User: The site on this E2 ubiquitin-conjugating enzyme mixes exposed hydrophobic side chains with polar and charged groups. A binder has to cover the former without depriving the latter of hydrogen bonds.

The target is: MSTPARKRLMRDFKRLQQDPPAGISGAPHENNIMLWNAVIFGPDDTPWDGGTFKLTLQFTEDYPNKPPSVRFVSRMFHPNIYADGSICLDILQNQWSPIYDVAAILTSIQSLLCDPNPNSPANSEAARLFSENKREYNRKVREIVEQSWTAD

The starting minibinder, of 93 residues, is: DEEKEEIKELFKETFKEIAKEDPEVAKILVELLKEGKDYWKEIRKKFKEILKSKNEKIRNKTLYRKIEQIIVFGGAFSDEGYKEIIKRLEKLL

Co-folded model of the target and the binder:
């Protein structure tokens, strides 16, 4: 039986298939529309360039009134991404709006990669390097990019 | 099951748009997808190389993004689902 959340997720998938944002891919699991795999490609002309970062999104029947739980599967090194892959991003927390769809969620996360929020550190070493030693920060990001090519 | 079929139908609709826009590109895409759902990174790389070597008019970034969706998210299917969807895509050629 289709629920409002499931109908909304099908519409989100249709929109994502028909008009995908640059560097964003996402689809539900064949047998579970409430669980999605996604990929965010690192933007050109940034240290993230060439990166292939996998995420999962776990929705509930309260979607779109509540956000999904979003987690990187790929190993990340970023001021606002925790070691377990969870993401410190306001639209996934207290600034969620039902108007955001899957494309908007993924686009916002892609933007966060290149524009960290210094006021909400989830990784203190990444936050410190970002602010105090950008050259070393970028070097570690490039290591993460290379790891994304072979990691699950 | 109805959601499972609808997901497959939306995947097919995206491919139909690719095939309508550029039938040669669609044929290349299907052949590459036969390598397997776990090979999407290699498939994506080969596809990009083929587009460069052909120097084709298909520089439309919207179409390229749709092609990337097809390549990357074949992995959302089970092994059986992937084989089935490839057969359906071949019928659309």

How do they meet?

Advisor: Binder helix 1 lies along target Met10, Phe13 and Gln17. Helices 3 and 4 cover strand residues including target Ser25, Val39 and Phe41, and the loop after helix 4 meets target Glu30. All structures and binding effects here are computed predictions, not laboratory measurements. Each trial makes one replacement in the parent sequence, the best design so far.

User: Binder Ile7 rests against target Met10, Phe13 and Pro28. Estimate whether Ile7Met improves, impairs, or maintains binding.

Advisor: It likely improves binding, and Met7 joins the parent sequence. It keeps target Phe13 and Pro28 and trades Met10 for Glu30, although binder Lys4 loses its salt bridge to that glutamate. A flexible, unbranched side chain may fit this patch better.

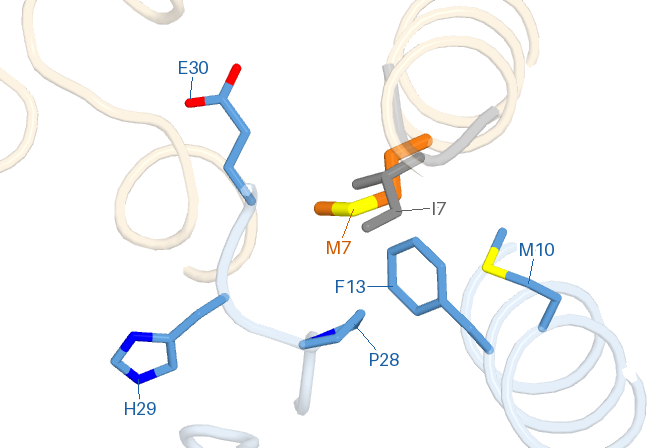
Ile7Met, with the old side chain gray, the new one orange, and target residues including Phe13, Pro28 and Glu30 blue. Dashes in these pictures mark polar contacts in a single prediction; the text goes by what most predictions agree on, which may be fewer bonds.

User: Binder Glu6 lies against target Met10. What does Glu6Ser do to binding?

Advisor: It greatly weakens predicted binding. Serine only grazes target Met10, probably because it lacks the carbon stem that lets glutamate cover the methionine.

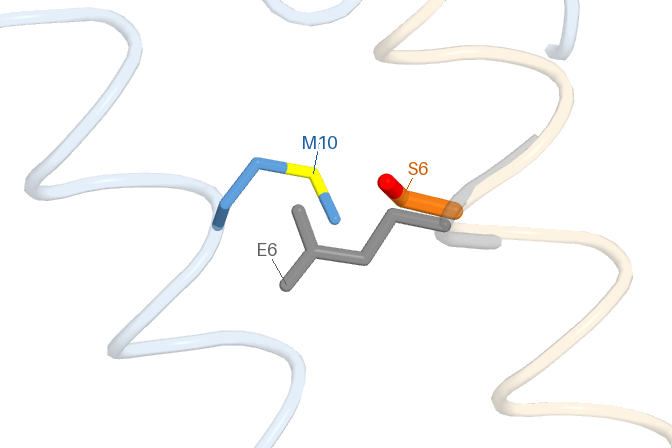
Glu6Ser beside target Met10.

User: In the parent sequence, binder Gln69 on helix 4 hydrogen-bonds to target Gln17, Ser25 and the Gly26 backbone. Up, down, or flat: how does Gln69Met affect binding?

Advisor: Down, in the prediction. Methionine touches target Leu16 and Gln17 but makes none of those hydrogen bonds. Similar length apparently cannot make up for the missing amide.

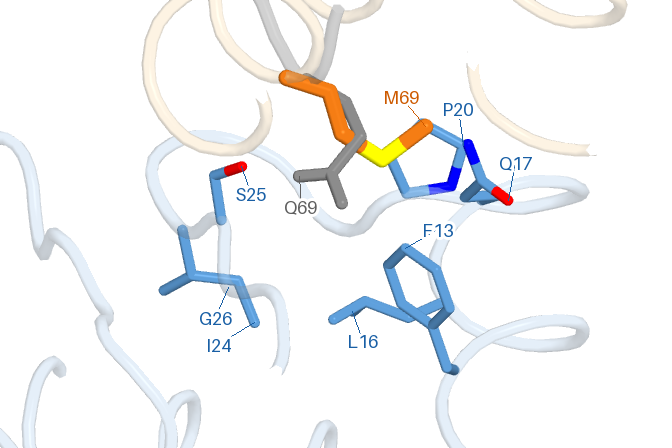
Gln69Met among target Leu16, Gln17, Ser25 and Gly26.

User: Binder Thr14, on helix 1, hydrogen-bonds to target Gln17. True or false: with Thr14Tyr, the binder no longer binds as well as the parent sequence.

Advisor: True, it is predicted to bind far less well. Tyrosine hardly meets target Gln17, and the hydrogen bond disappears. Its ring probably carries the hydroxyl too far out.

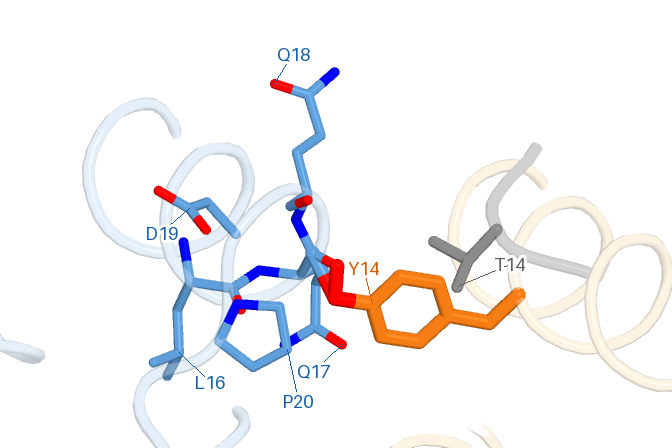
Thr14Tyr near target Gln17, Gln18 and Pro20.

User: A helical turn earlier, binder Leu10 sits against target Phe13 and Lys14. Does Leu10Tyr reduce affinity?

Advisor: Yes, predicted affinity falls sharply. Tyrosine keeps both contacts and reaches target Gln17, which loses its hydrogen bond to binder Thr14. The larger ring may intrude on that polar pair.

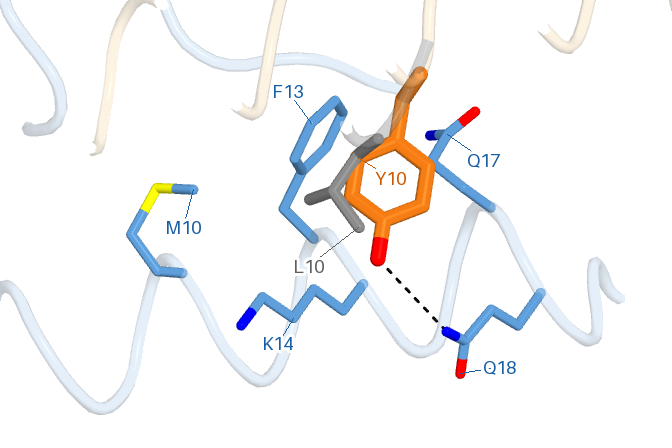
Leu10Tyr with target Phe13, Lys14 and Gln17.

User: Binder Lys66, on helix 4, just brushes target Gln18 and Pro20. Say whether Lys66Asn raises binding.

Advisor: It doesn't; it lowers modelled binding. Asparagine finds no lasting contact, and packing changes elsewhere, with binder Trp40 leaving target Val39. Lysine's reach may help seat this edge, though so light a contact is a thin explanation.

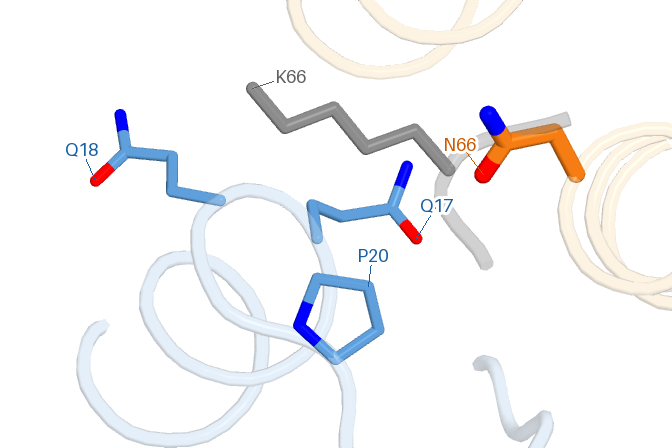
Lys66Asn near target Gln18 and Pro20.

User: Return to binder Leu10, over target Phe13 and Lys14. Estimate whether Leu10Arg improves, impairs, or maintains binding.

Advisor: It likely impairs binding severely. Arginine touches target Phe13 and Gln17 but not Lys14, and the binder shifts position. As with tyrosine, binder Thr14 loses its bond to target Gln17, suggesting that position 10 suits a compact hydrophobic residue.

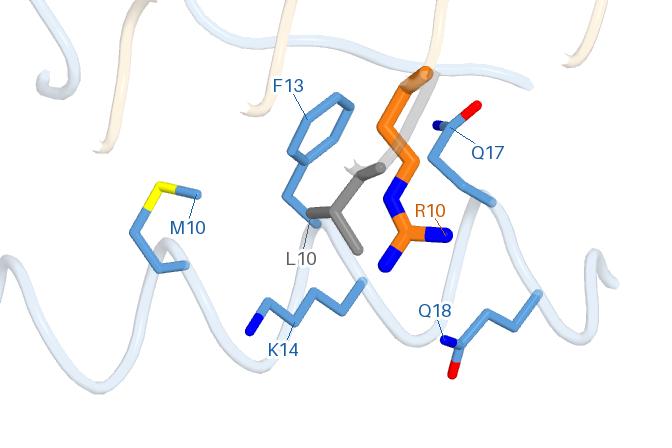
Leu10Arg with target Phe13, Lys14 and Gln17.

User: Binder Lys4 leans on target Glu30 and hydrogen-bonds to target Asn31. What does Lys4Arg do to binding?

Advisor: Nothing notable; predicted binding holds steady, and the parent sequence keeps lysine. Arginine makes the same contacts, so either long, positive side chain seems to serve.

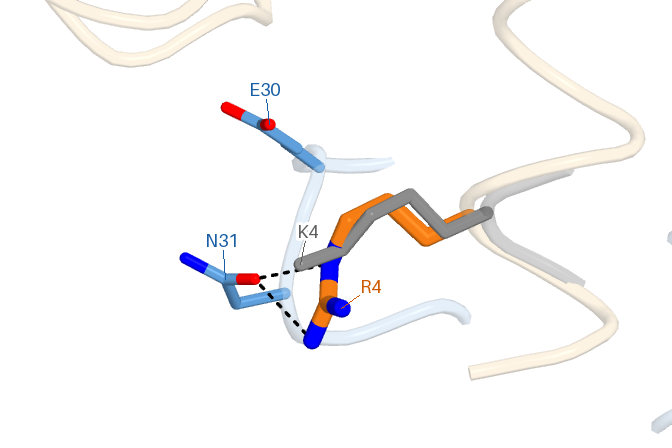
Lys4Arg beside target Glu30 and Asn31.

User: Binder Gln69 bonds to target Gln17, Ser25 and Gly26. Up, down, or flat: where does Gln69Leu take binding?

Advisor: Far down, by the prediction. Leucine retains only a nonpolar contact with target Gln17. Like methionine, it probably leaves the target's polar groups short of partners.

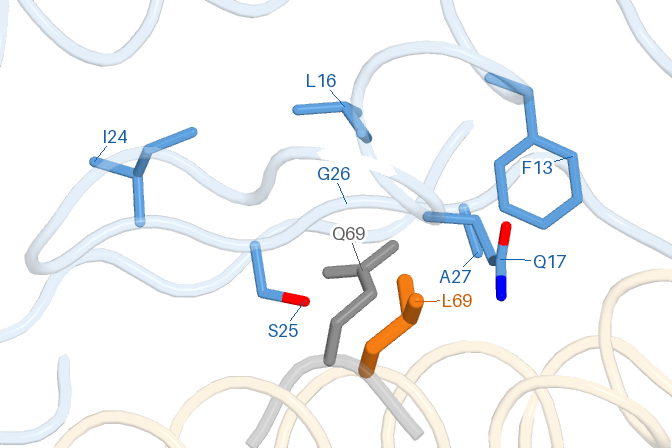
Gln69Leu among target Gln17, Ser25 and Gly26.

User: Consider binder Thr14 again, with its hydrogen bond to target Gln17. True or false: Thr14His binds less well than the parent sequence.

Advisor: True, computed binding is weaker. Histidine both touches and hydrogen-bonds to target Gln17, but binder Gln69 stops packing against that residue, and binder Trp40 leaves target Val39 and Thr52. A hydrogen bond alone seems insufficient: both rings tried here may be too bulky.

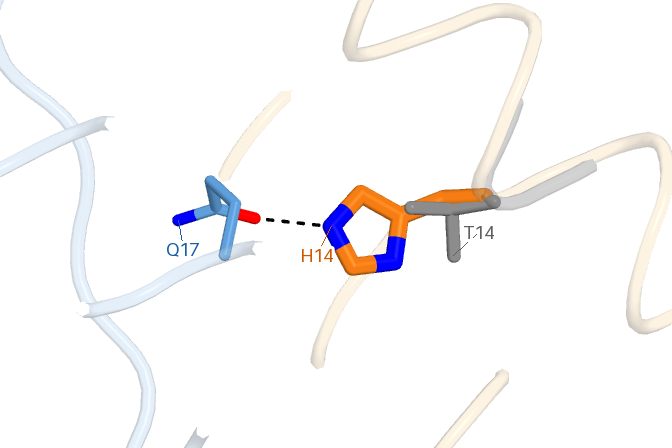
Thr14His beside target Gln17, with the old binder laid onto the new pose.

User: Binder Arg65, on helix 4, lies across target loop residues Pro20 and Ala22. Does Arg65Met reduce affinity?

Advisor: Yes, affinity is expected to decrease. Methionine keeps target Ala22 but exchanges Pro20 for Gly23, and contacts rearrange elsewhere. Arginine's longer side chain may span this loop better.

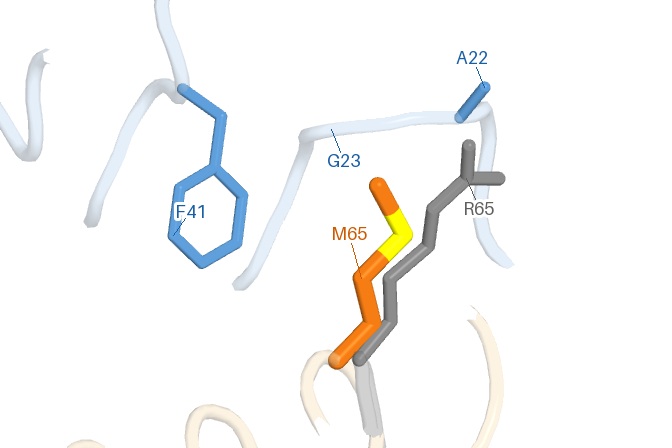
Arg65Met near target Ala22 and Gly23, with the old binder laid onto the new pose.

User: Binder Arg44, on helix 3, contacts target Phe41. Say whether Arg44Ala raises binding.

Advisor: It doesn't; predicted binding is flat, and arginine stays. Alanine still touches target Phe41, suggesting that the part of the side chain nearest the backbone is enough.

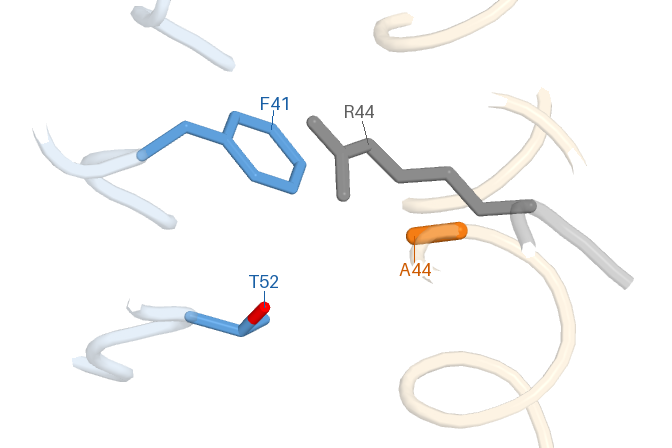
Arg44Ala with target Phe41 and Thr52.

User: Binder loop residue Ser78 hydrogen-bonds to target Glu30 through both backbone and side chain. Estimate whether Ser78Ala improves, impairs, or maintains binding.

Advisor: It likely impairs binding. Alanine preserves only the backbone bond. The lost hydroxyl is a plausible cause, since a carboxylate can accept several hydrogen bonds at once.

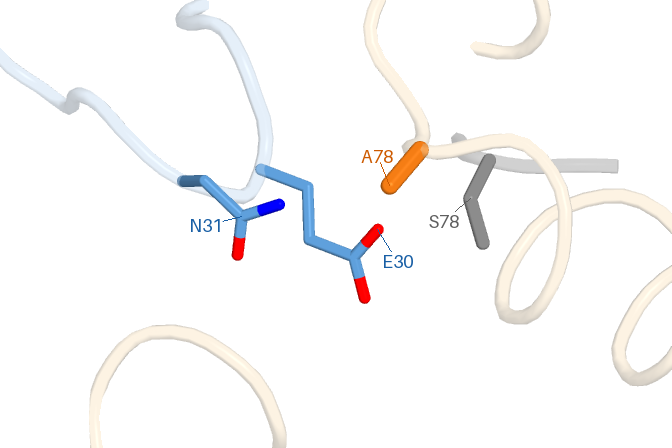
Ser78Ala beside target Glu30 and Asn31.

User: What does Gln69Thr do to binding, given that the binder's glutamine links target Gln17, Ser25 and Gly26?

Advisor: It weakens modelled binding considerably. Threonine touches target Gln17 but forms none of the hydrogen bonds, and binder Thr14 loses its own. Though polar, threonine is probably too short. Taken with methionine and leucine, this points to a need for both reach and hydrogen bonding.

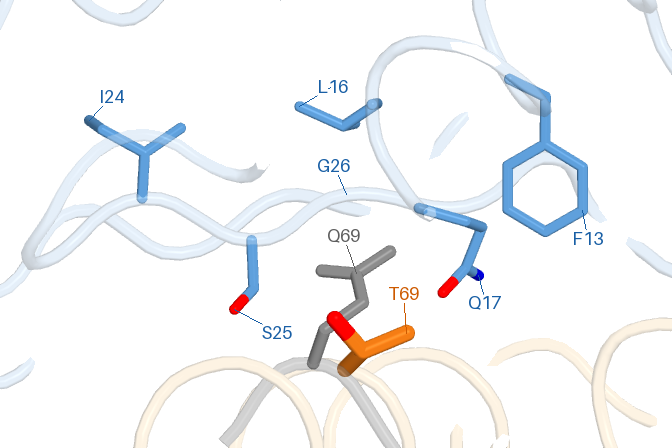
Gln69Thr among target Gln17, Ser25 and Gly26.

User: Binder Phe77, in the loop, rests on target Glu30. Up, down, or flat: how does Phe77Asn affect binding?

Advisor: Steeply down, in the prediction. Asparagine still touches target Glu30, so the local contacts don't explain the loss. The aromatic ring may help hold the binder's loop in shape.

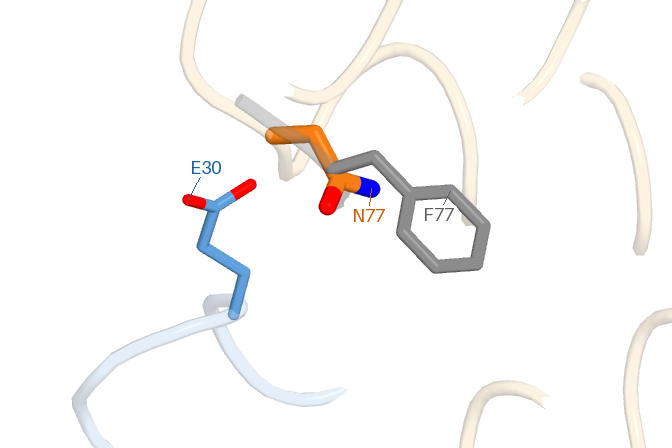
Phe77Asn beside target Glu30.

User: Binder Gly81, on helix 5, scarcely reaches target Glu30. True or false: with Gly81Thr, the binder no longer binds as well as the parent sequence.

Advisor: False; it is predicted to bind better, and Thr81 joins Met7 in the parent sequence. Threonine hydrogen-bonds to target Glu30, while binder Lys4 regains its salt bridge there and releases target Asn31. A new donor for the carboxylate probably helps, and replacing glycine may also steady the helix.

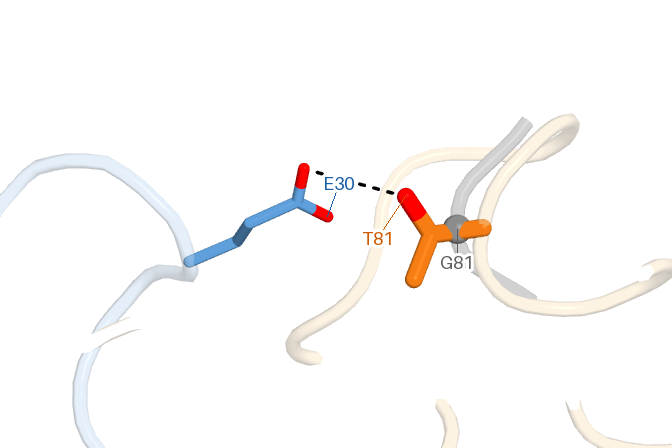
Gly81Thr beside target Glu30.

User: Binder Thr62, on helix 4, has no consistent contact with the target. Does Thr62Met reduce affinity?

Advisor: Yes, computed affinity drops a long way. Methionine makes no stable target contact either, so the interface offers no clear explanation. An effect on the binder's own packing is possible.

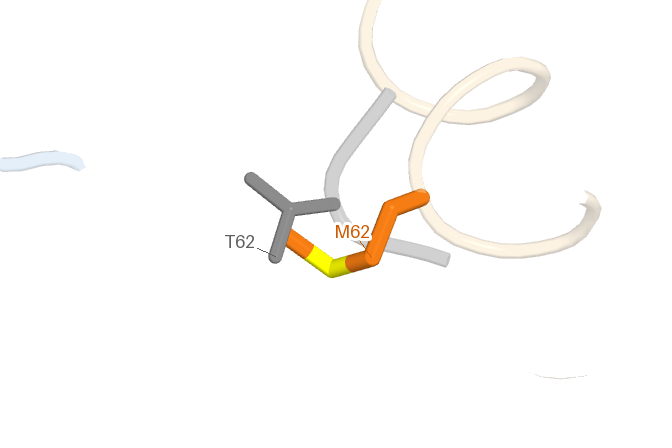
Thr62Met, with the old binder laid onto the new pose and no target residue close enough to draw.

User: Which design comes out best overall?

Advisor: The one carrying Ile7Met and Gly81Thr. It is predicted to bind far better than the starting design, and its interface is modelled with confidence.

Its sequence is: DEEKEEMKELFKETFKEIAKEDPEVAKILVELLKEGKDYWKEIRKKFKEILKSKNEKIRNKTLYRKIEQIIVFGGAFSDETYKEIIKRLEKLL

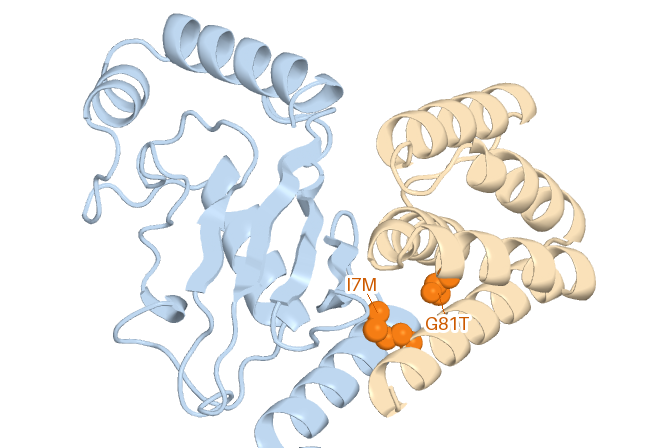
The final complex, with the target pale blue, the binder pale orange, and the Ile7Met and Gly81Thr side chains as orange spheres.

User: What does this target want from a binder?

Advisor: The predictions favor well-fitted nonpolar cover over target Met10, Phe13 and Pro28, supplied by the stem of binder Glu6, flexible Met7 and compact Leu10. Binder Trp40, Val72 and Phe73 cover the target's strands, though no trial tests them.

Around target Gln17, Ser25 and Gly26, they favor precisely placed polar groups: a long amide at binder position 69 and a small hydroxyl side chain at 14. At target Glu30, they favor a positive residue at binder position 4 and hydrogen-bond donors from the loop backbone and Thr81. Binder Ser78 is preferred to alanine, although only its backbone bond persists in the final design. Binder Phe77, Arg65 and Lys66 also appear worth keeping, whereas position 44 tolerates alanine.

On the binder, the predictions argue against bulkier residues at 10 and 14, nonpolar or short ones at 69, and trimming position 6 to serine. They also caution against treating a residue as free to change just because it makes no target contact, as Thr62Met shows.